The binder covers a largely helical surface of a carboxymuconolactone decarboxylase-like domain-containing protein from Flavobacteriaceae, where tyrosines and aliphatic side chains lie among polar and charged ones. It is a nanobody, numbered sequentially along its chain rather than by an antibody scheme. All structures and binding changes here are computed predictions, not measurements.

Target sequence: MKTTTGHVNTSVEIRQLELVRLRIGYINECPFAINLHYNELKSLGETDYKLLLVSVWREAPHFSEKEIALFTLTDYIISYENDMRPENVFALLKPHFNKEQITTLTQVVKQIDLWTRSIKHLKLITTCKNKVTKNVVI

Starting nanobody: QVQLQESGGGLVQAGGSLRLSCAASGSISSGDVMGWYRQAPGKEREFVAAINGVGQTAYADSVKGRFTISRDNAKNTVYLQMNSLKPEDTAVYYCAVRSPSGSGRIYWGQGTQVTVSS

In silico complex, binder last:
């Protein structure tokens, strides 16, 4: 009797979802989303320096090929400074994500994009307590 | 097309303090990461501190607790308060700005000398 162990993994790791959410927080300049997802990633063991560099990931050597694919997809979906053809985007993703995972990531990107834009337009200023905000003079 | 001008360097006794400033010309957003790097004679440039527009910071282990980075978004200026200075902090300190734009350019200042005598 053979057991089937070849489930298609449709789940995306929490850390990957939080990276997408943080990236969109930076793109949409939403302080609430930035603080929320930054702190979640810190609790998962990420360093401050790496998380600061998510806003500028293209120029930072601190990200894996999988993380680069993740940010490429994120920026592509919301058309943020994106000149890439769809086939080139998917070529970066195929070694790291299956079709179902890409669908999940696309849905998450669209959801957080809408949410962060809604918060910003309603001018909801939610202070996520952390030490970082104390160093900015406004 | 960001231009950066550092100031505030100089000669100081060990245990003393200095405050570096870096004014940026041009457009700076909350997604930009502003920071400080340093290069001692004969060594590679190393990270010192960074800050984004919402006040999240990172520090090199060698300066944690002694240096504080801060940012005035209205003035497009980043500051580095350096306390309890040691001779090993002697270096040229460079301001840097990293933009989230697709160009990916790092903009560097010309540097300001910090010398800590024993």
């Amino acid at each position: 009797m053979k057991t089937t162990t070849g489930h298609v993994n449709t789940s995306v790791e929490i850390r990957q979802l939080e990276l997408v959410r943080l990236r969109i927080g930076y793109i949409n300049e939403c302080p609430f989303a930035i603080n929320l997802h930054y702190n979640e990633l810190k609790s998962l063991g990420e360093t401050d320096y790496k998380l600061l560099l998510v806003s500028v990931w293209r120029e930072a050597p601190h990200f894996s090929e999988k993380e680069i694919a993740l940010f490429t997809l994120t920026d592509y979906i919301i058309s943020y400074e994106n000149d890439m053809r769809p086939e080139n985007v998917f070529a970066l993703l195929k070694p790291h994500f299956n079709k179902e995972q890409i669908t999940t990531l696309t849905q998450v990107v669209k959801q957080i994009d809408l949410w962060t834009r809604s918060i910003k337009h309603l001018k909801l200023i939610t202070t996520c307590k952390n030490k970082v905000t104390k160093n900015v003079v406004i | 097309q960001v231009q950066l001008q550092e100031s505030g360097g100089g000669l100081v006794q060990a245990g003393g303090s200095l405050r570096l400033s870096c004014a940026a010309s041009g457009s700076i957003s909350s997604g930009d990461v502003m920071g400080w790097y340093r290069q001692a004679p004969g060594k590679e440039r190393e990270f010192v501190a960074a800050i984004n527009g919402v006040g999240q910071t990172a520090y090199a282990d060698s300066v944690k607790g002694r240096f504080t980075i801060s940012r005035d978004n209205a003035k497009n200026t980043v500051y580095l308060q350096m306390n309890s200075l040691k001779p090993e902090d002697t270096a040229v300190y460079y301001c840097a700005v990293r933009s989230p734009s697709g160009s990916g350019r790092i903009y560097w200042g010309q540097g300001t000398q910090v010398t800590v005598s024993s």

At the start, binder framework residues Y37 and F47 meet target Y49. CDR2 lies against target P31, N35, Y38 and L52, while CDR3 reaches target S55, V56 and E81. Each variant is made from and compared with the reference, the best design so far.

## Variant 1: G102P

G102P replaces a CDR3 glycine whose backbone hydrogen-bonds to target E81. The edit is predicted to be neutral and is not kept. Proline rests against target R58, Y80 and E81, and hydrogen bonds appear elsewhere, but these contacts bring no evident net gain.

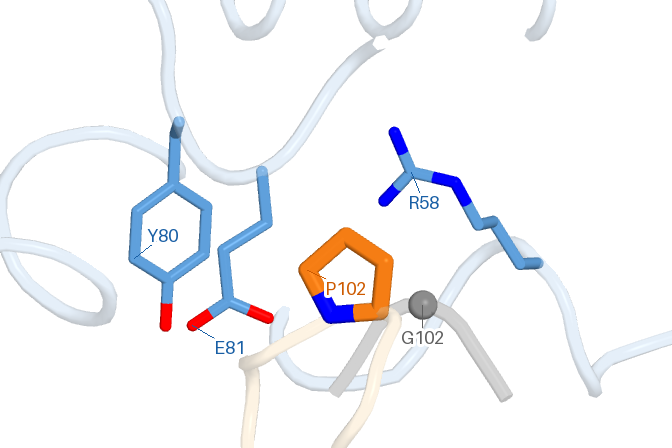
G102P near target R58, Y80 and E81, with the old side chain gray, the new one orange and target residues blue. These views use one predicted model apiece and draw its polar contacts as dashes; some don't hold up in repeat predictions, and the text doesn't count them.

## Variant 2: Q56M+P100S

Q56M+P100S changes a CDR2 glutamine that hydrogen-bonds to target N35 and leans on Y38, and a CDR3 proline touching target S55. The modelled interaction gets weaker. In a shifted pose, methionine contacts target I34, N35 and Y38, and the serine backbone bonds to target Y80. Losing the amide may matter, but the two edits cannot be separated.

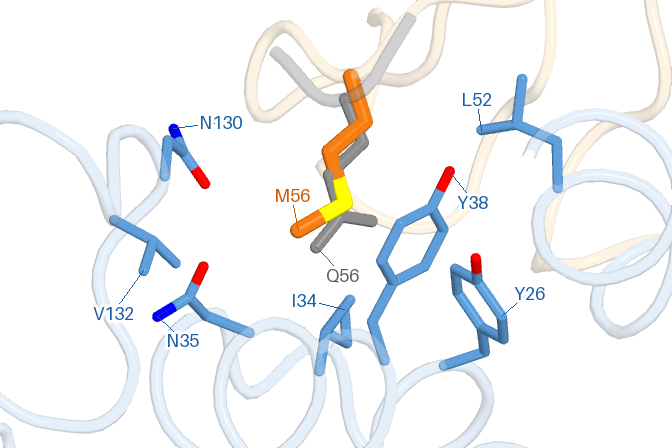
Q56M among target Y26, I34, N35 and Y38.

## Variant 3: G55A

G55A adds a methyl to a CDR2 glycine that grazes target V132, T133, N135 and V136, in the C-terminal tail. It is predicted to be deleterious. Alanine finds no stable contact, and binder R71 loses its backbone bond to target V137. The turn may need a conformation that glycine adopts more easily.

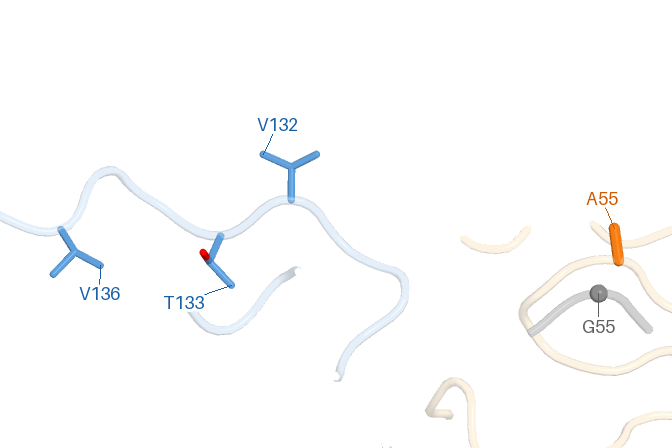
G55A beside target V132, T133 and V136.

## Variant 4: Q56G

Q56G removes the CDR2 side chain that engages target N35 and Y38. The modelled interaction gets much weaker. No reliable pose emerges, so new contacts cannot be read, but the glutamine's hydrogen bonding and packing probably help anchor the loop.

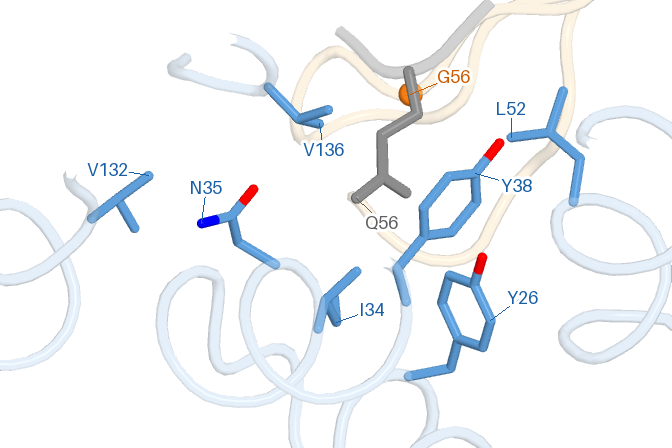
Q56G with target Y26, I34, N35 and Y38.

## Variant 5: V33R+S101G

V33R+S101G alters two light contacts: CDR1 valine near target L52 and S55, and CDR3 serine near target E81. The pair is predicted to be strongly deleterious, and the binder cannot be placed with confidence. A long, charged arginine may fit poorly by that leucine, though a more flexible CDR3 could also contribute.

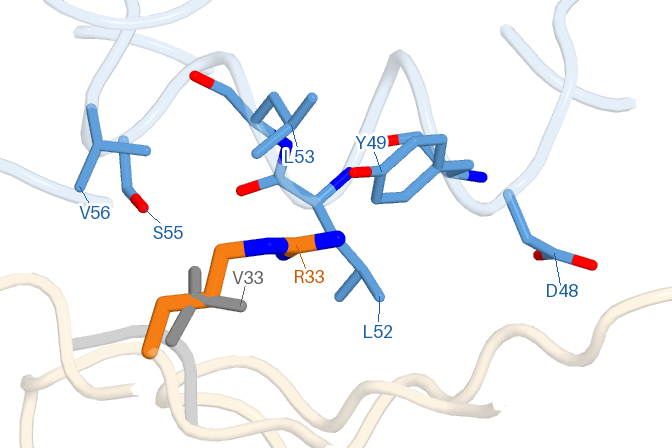
V33R laid onto the earlier design's pose, near target Y49, L52, L53 and S55.

## Variant 6: T57R

T57R replaces a CDR2 threonine resting on target N135. The modelled interaction gets stronger, and this variant becomes the reference. Arginine only brushes target Y38, D48, L52, V136 and V137, which does not explain the gain. The cause may be the accompanying shift in pose, in which binder R98 reaches target A60 and binder R71 loses its bond to target V137.

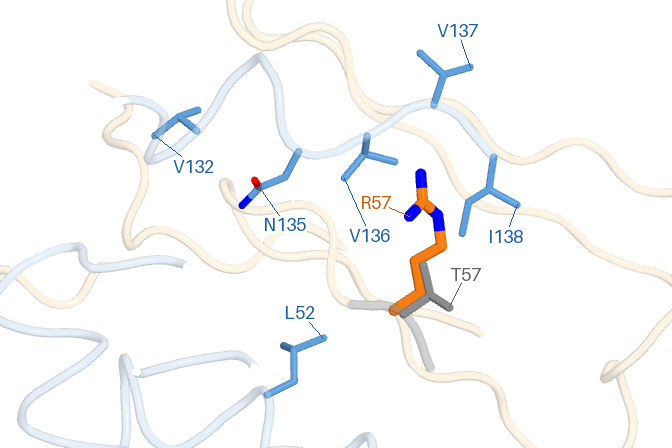
T57R near target L52, N135, V136 and V137.

## Variant 7: Q56W

Q56W puts an indole in place of the CDR2 glutamine, which now hydrogen-bonds to target Y26 and lies against Y38. The result is a much weaker modelled interaction. Tryptophan still touches target Y38 and bonds to N35, but the pose moves and contacts with target Y49, V56 and A60 are lost. Its bulk probably fits only at the expense of the wider interface.

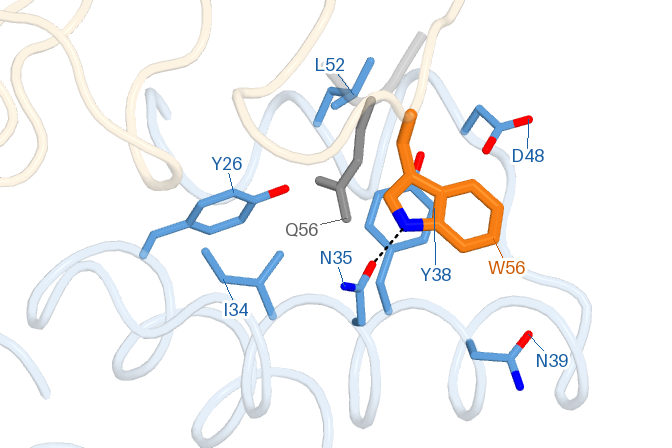
Q56W among target Y26, N35, Y38 and N39.

## Variant 8: S103D

S103D changes a CDR3 serine that sits against target E59 and shares a backbone hydrogen bond with it. This edit is predicted to be deleterious. Aspartate keeps only glancing contact with target R58 and E59, plausibly because it and the glutamate repel each other.

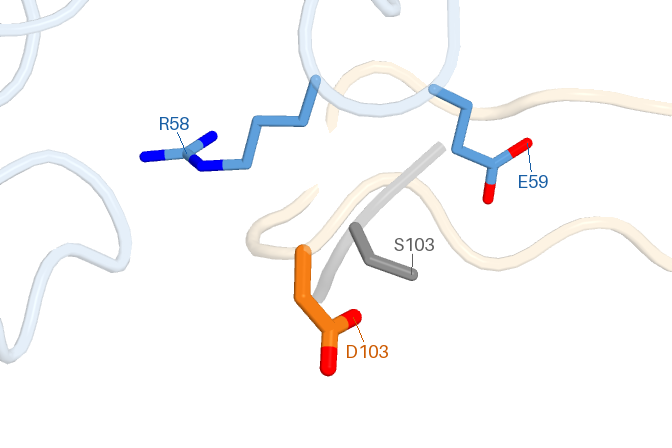
S103D beside target R58 and E59.

## Variant 9: P100W+G104M

P100W+G104M enlarges two CDR3 residues, a proline on target V56 and a glycine skimming target V56 and E59. The modelled interaction weakens sharply. Tryptophan reaches target E29 and Y80, methionine meets target V56 and R58, and the binder shifts. The added volume may unseat the loop, though neither edit can be singled out.

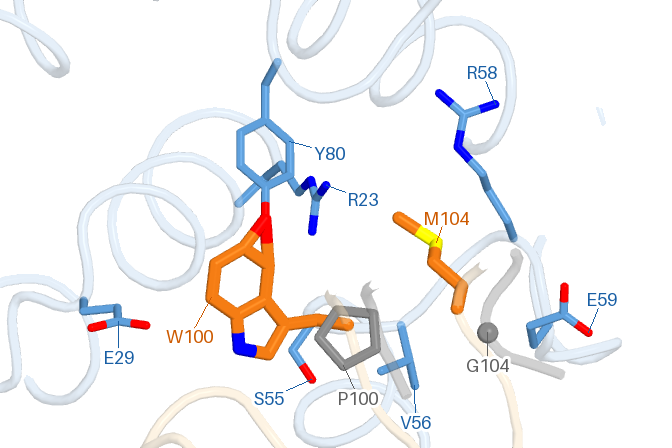
P100W+G104M with target E29, V56, R58 and Y80.

## Variant 10: S30Y+R57A

S30Y+R57A replaces a CDR1 serine hydrogen-bonded to target E29 and trims the CDR2 arginine lying loosely near target Y38, D48, L52 and the tail. Together they are predicted to be beneficial, and both enter the reference. The pose shifts, with tyrosine against target E29 and P31 and alanine making little contact. Hydrogen bonds form to target Y26 and Y80, while one to Y49 is lost. An aromatic ring on proline is a plausible gain, but the credit belongs to the pair.

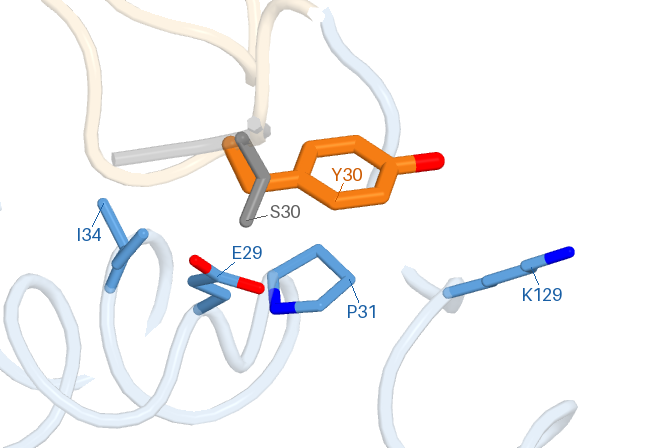
S30Y near target E29, P31, I34 and K129, with the old binder laid onto the new pose.

## Variant 11: R98F

R98F exchanges a CDR3 arginine that lies against target V56. The modelled interaction strengthens, and the edit is carried forward. Phenylalanine covers target L53 as well as V56, an aliphatic patch that probably suits a nonpolar ring better than a charge. Binder Y37 regains its hydrogen bond to target Y49 and binder Y30 reaches target K129, although bonds to target Y26 and S55 disappear.

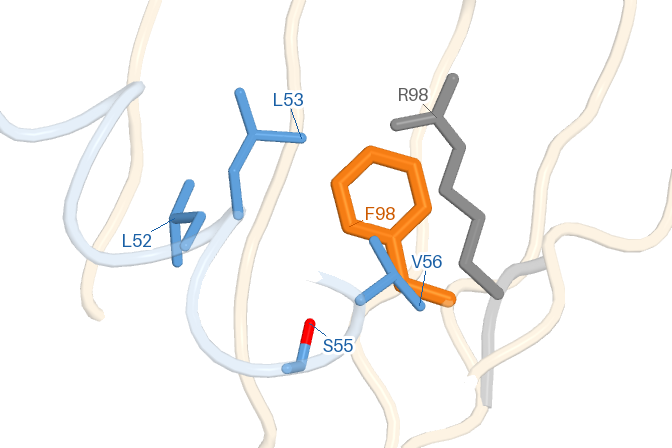
R98F beside target L52, L53, S55 and V56.

## Variant 12: F98W+R105K

F98W+R105K enlarges the ring on target L53 and V56 and swaps a CDR3 arginine just grazing that valine. The pair is predicted to be neutral, so the reference stands. Tryptophan extends to target Y49 and L52, but binder Y37 loses its bond to target Y49 and binder V33 leaves target Y26. These changes may cancel.

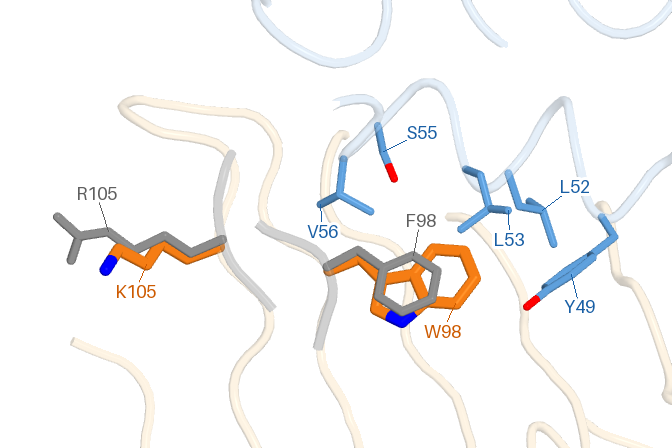
F98W+R105K with target Y49, L52, L53 and V56.

## Variant 13: I106V

I106V shortens a CDR3 side chain touching target V56 and E59. The modelled interaction is essentially unchanged, and isoleucine stays. Valine reaches the same partners, suggesting that the extra carbon contributes little.

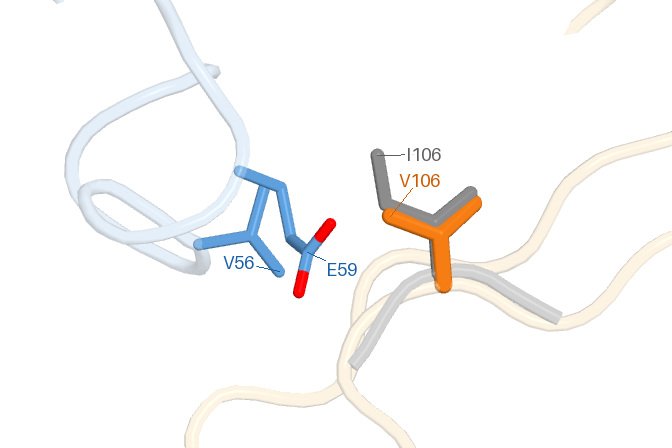
I106V next to target V56 and E59.

## Variant 14: G31M+Q56N

G31M+Q56N changes a CDR1 glycine lightly touching target Y26, E29, I34 and S55, and the CDR2 glutamine, now bonded to target N35 and N39 and resting on Y38. The combination is predicted to be neutral and is set aside. Asparagine keeps target Y38 but loses the hydrogen bonds. Methionine meets target E29 and P31 as binder Y30 leaves target P31 and K129. One edit may be masking the other's effect.

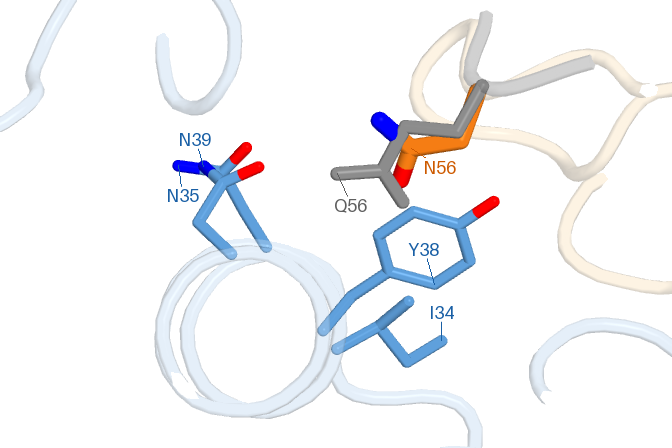
Q56N among target I34, N35, Y38 and N39.

## Variant 15: S103A

S103A removes the hydroxyl from a CDR3 serine that now only skirts target R58. The modelled interaction holds steady, and the reference is retained. Alanine makes the same faint contact, so the hydroxyl seems dispensable in this pose.

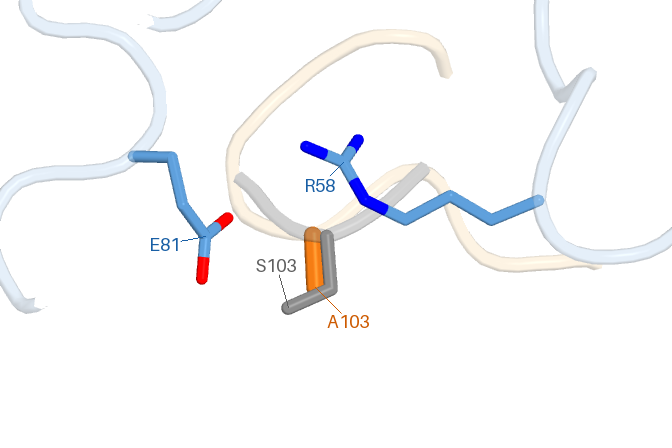
S103A near target R58 and E81.

## Variant 16: G102P

G102P returns in the current reference, where this CDR3 glycine has only slight contact with target R58. Again it is predicted to be neutral and is not kept. Proline bonds through its backbone to target R58 and touches S79, while binder Y30 loses target K129. The loop tip appears to tolerate stiffening without profiting from it.

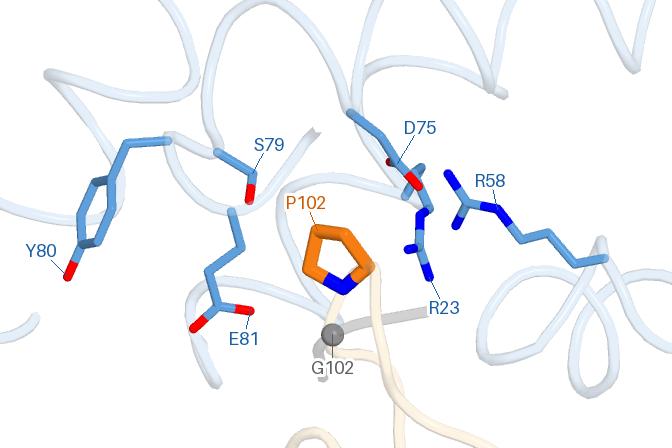
G102P with target R58, S79, Y80 and E81.

## The best design and what the target favors

The best design is variant 11, which carries S30Y+T57A+R98F relative to the start, position 57 having passed through arginine. Its modelled interaction is much stronger than the starting one, and its interface is confidently predicted.

Final nanobody: QVQLQESGGGLVQAGGSLRLSCAASGSISYGDVMGWYRQAPGKEREFVAAINGVGQAAYADSVKGRFTISRDNAKNTVYLQMNSLKPEDTAVYYCAVFSPSGSGRIYWGQGTQVTVSS

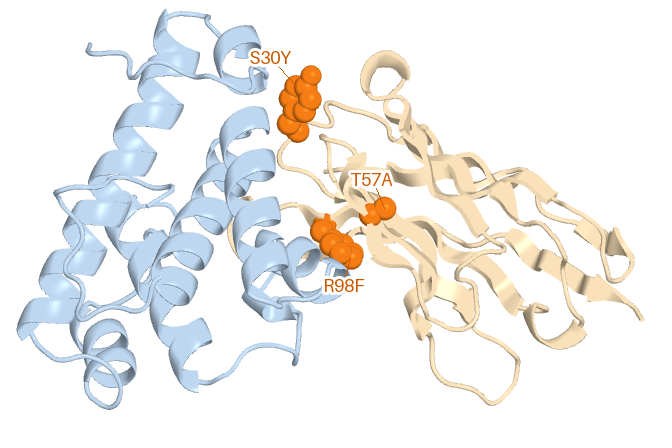
The whole final complex, with the target pale blue, the binder pale orange and side chains that differ from the start as orange spheres.

The predictions favor nonpolar cover for target Y49, L52, L53 and V56. Phenylalanine at binder position 98 is the clearest case, with binder V33, Y37, F47 and I106 completing that surface. They also favor a moderately sized polar residue at binder 56, where glutamine bonds to target N35 and N39 while lying on Y38. Tyrosine at binder 30, over target P31, is favored together with alanine at binder 57. Binder P100 sits against target Y26 and S55, and both variants replacing it fare worse, though each carries a second edit.

On the binder, the predictions argue against glycine or tryptophan at 56, alanine at 55, and aspartate at 103 near target E59. Paired edits also cast suspicion on arginine at binder 33 and on bulk at 100 and 104. Modest uncharged edits at binder 102, 103 and 106 are tolerated, with no predicted gain.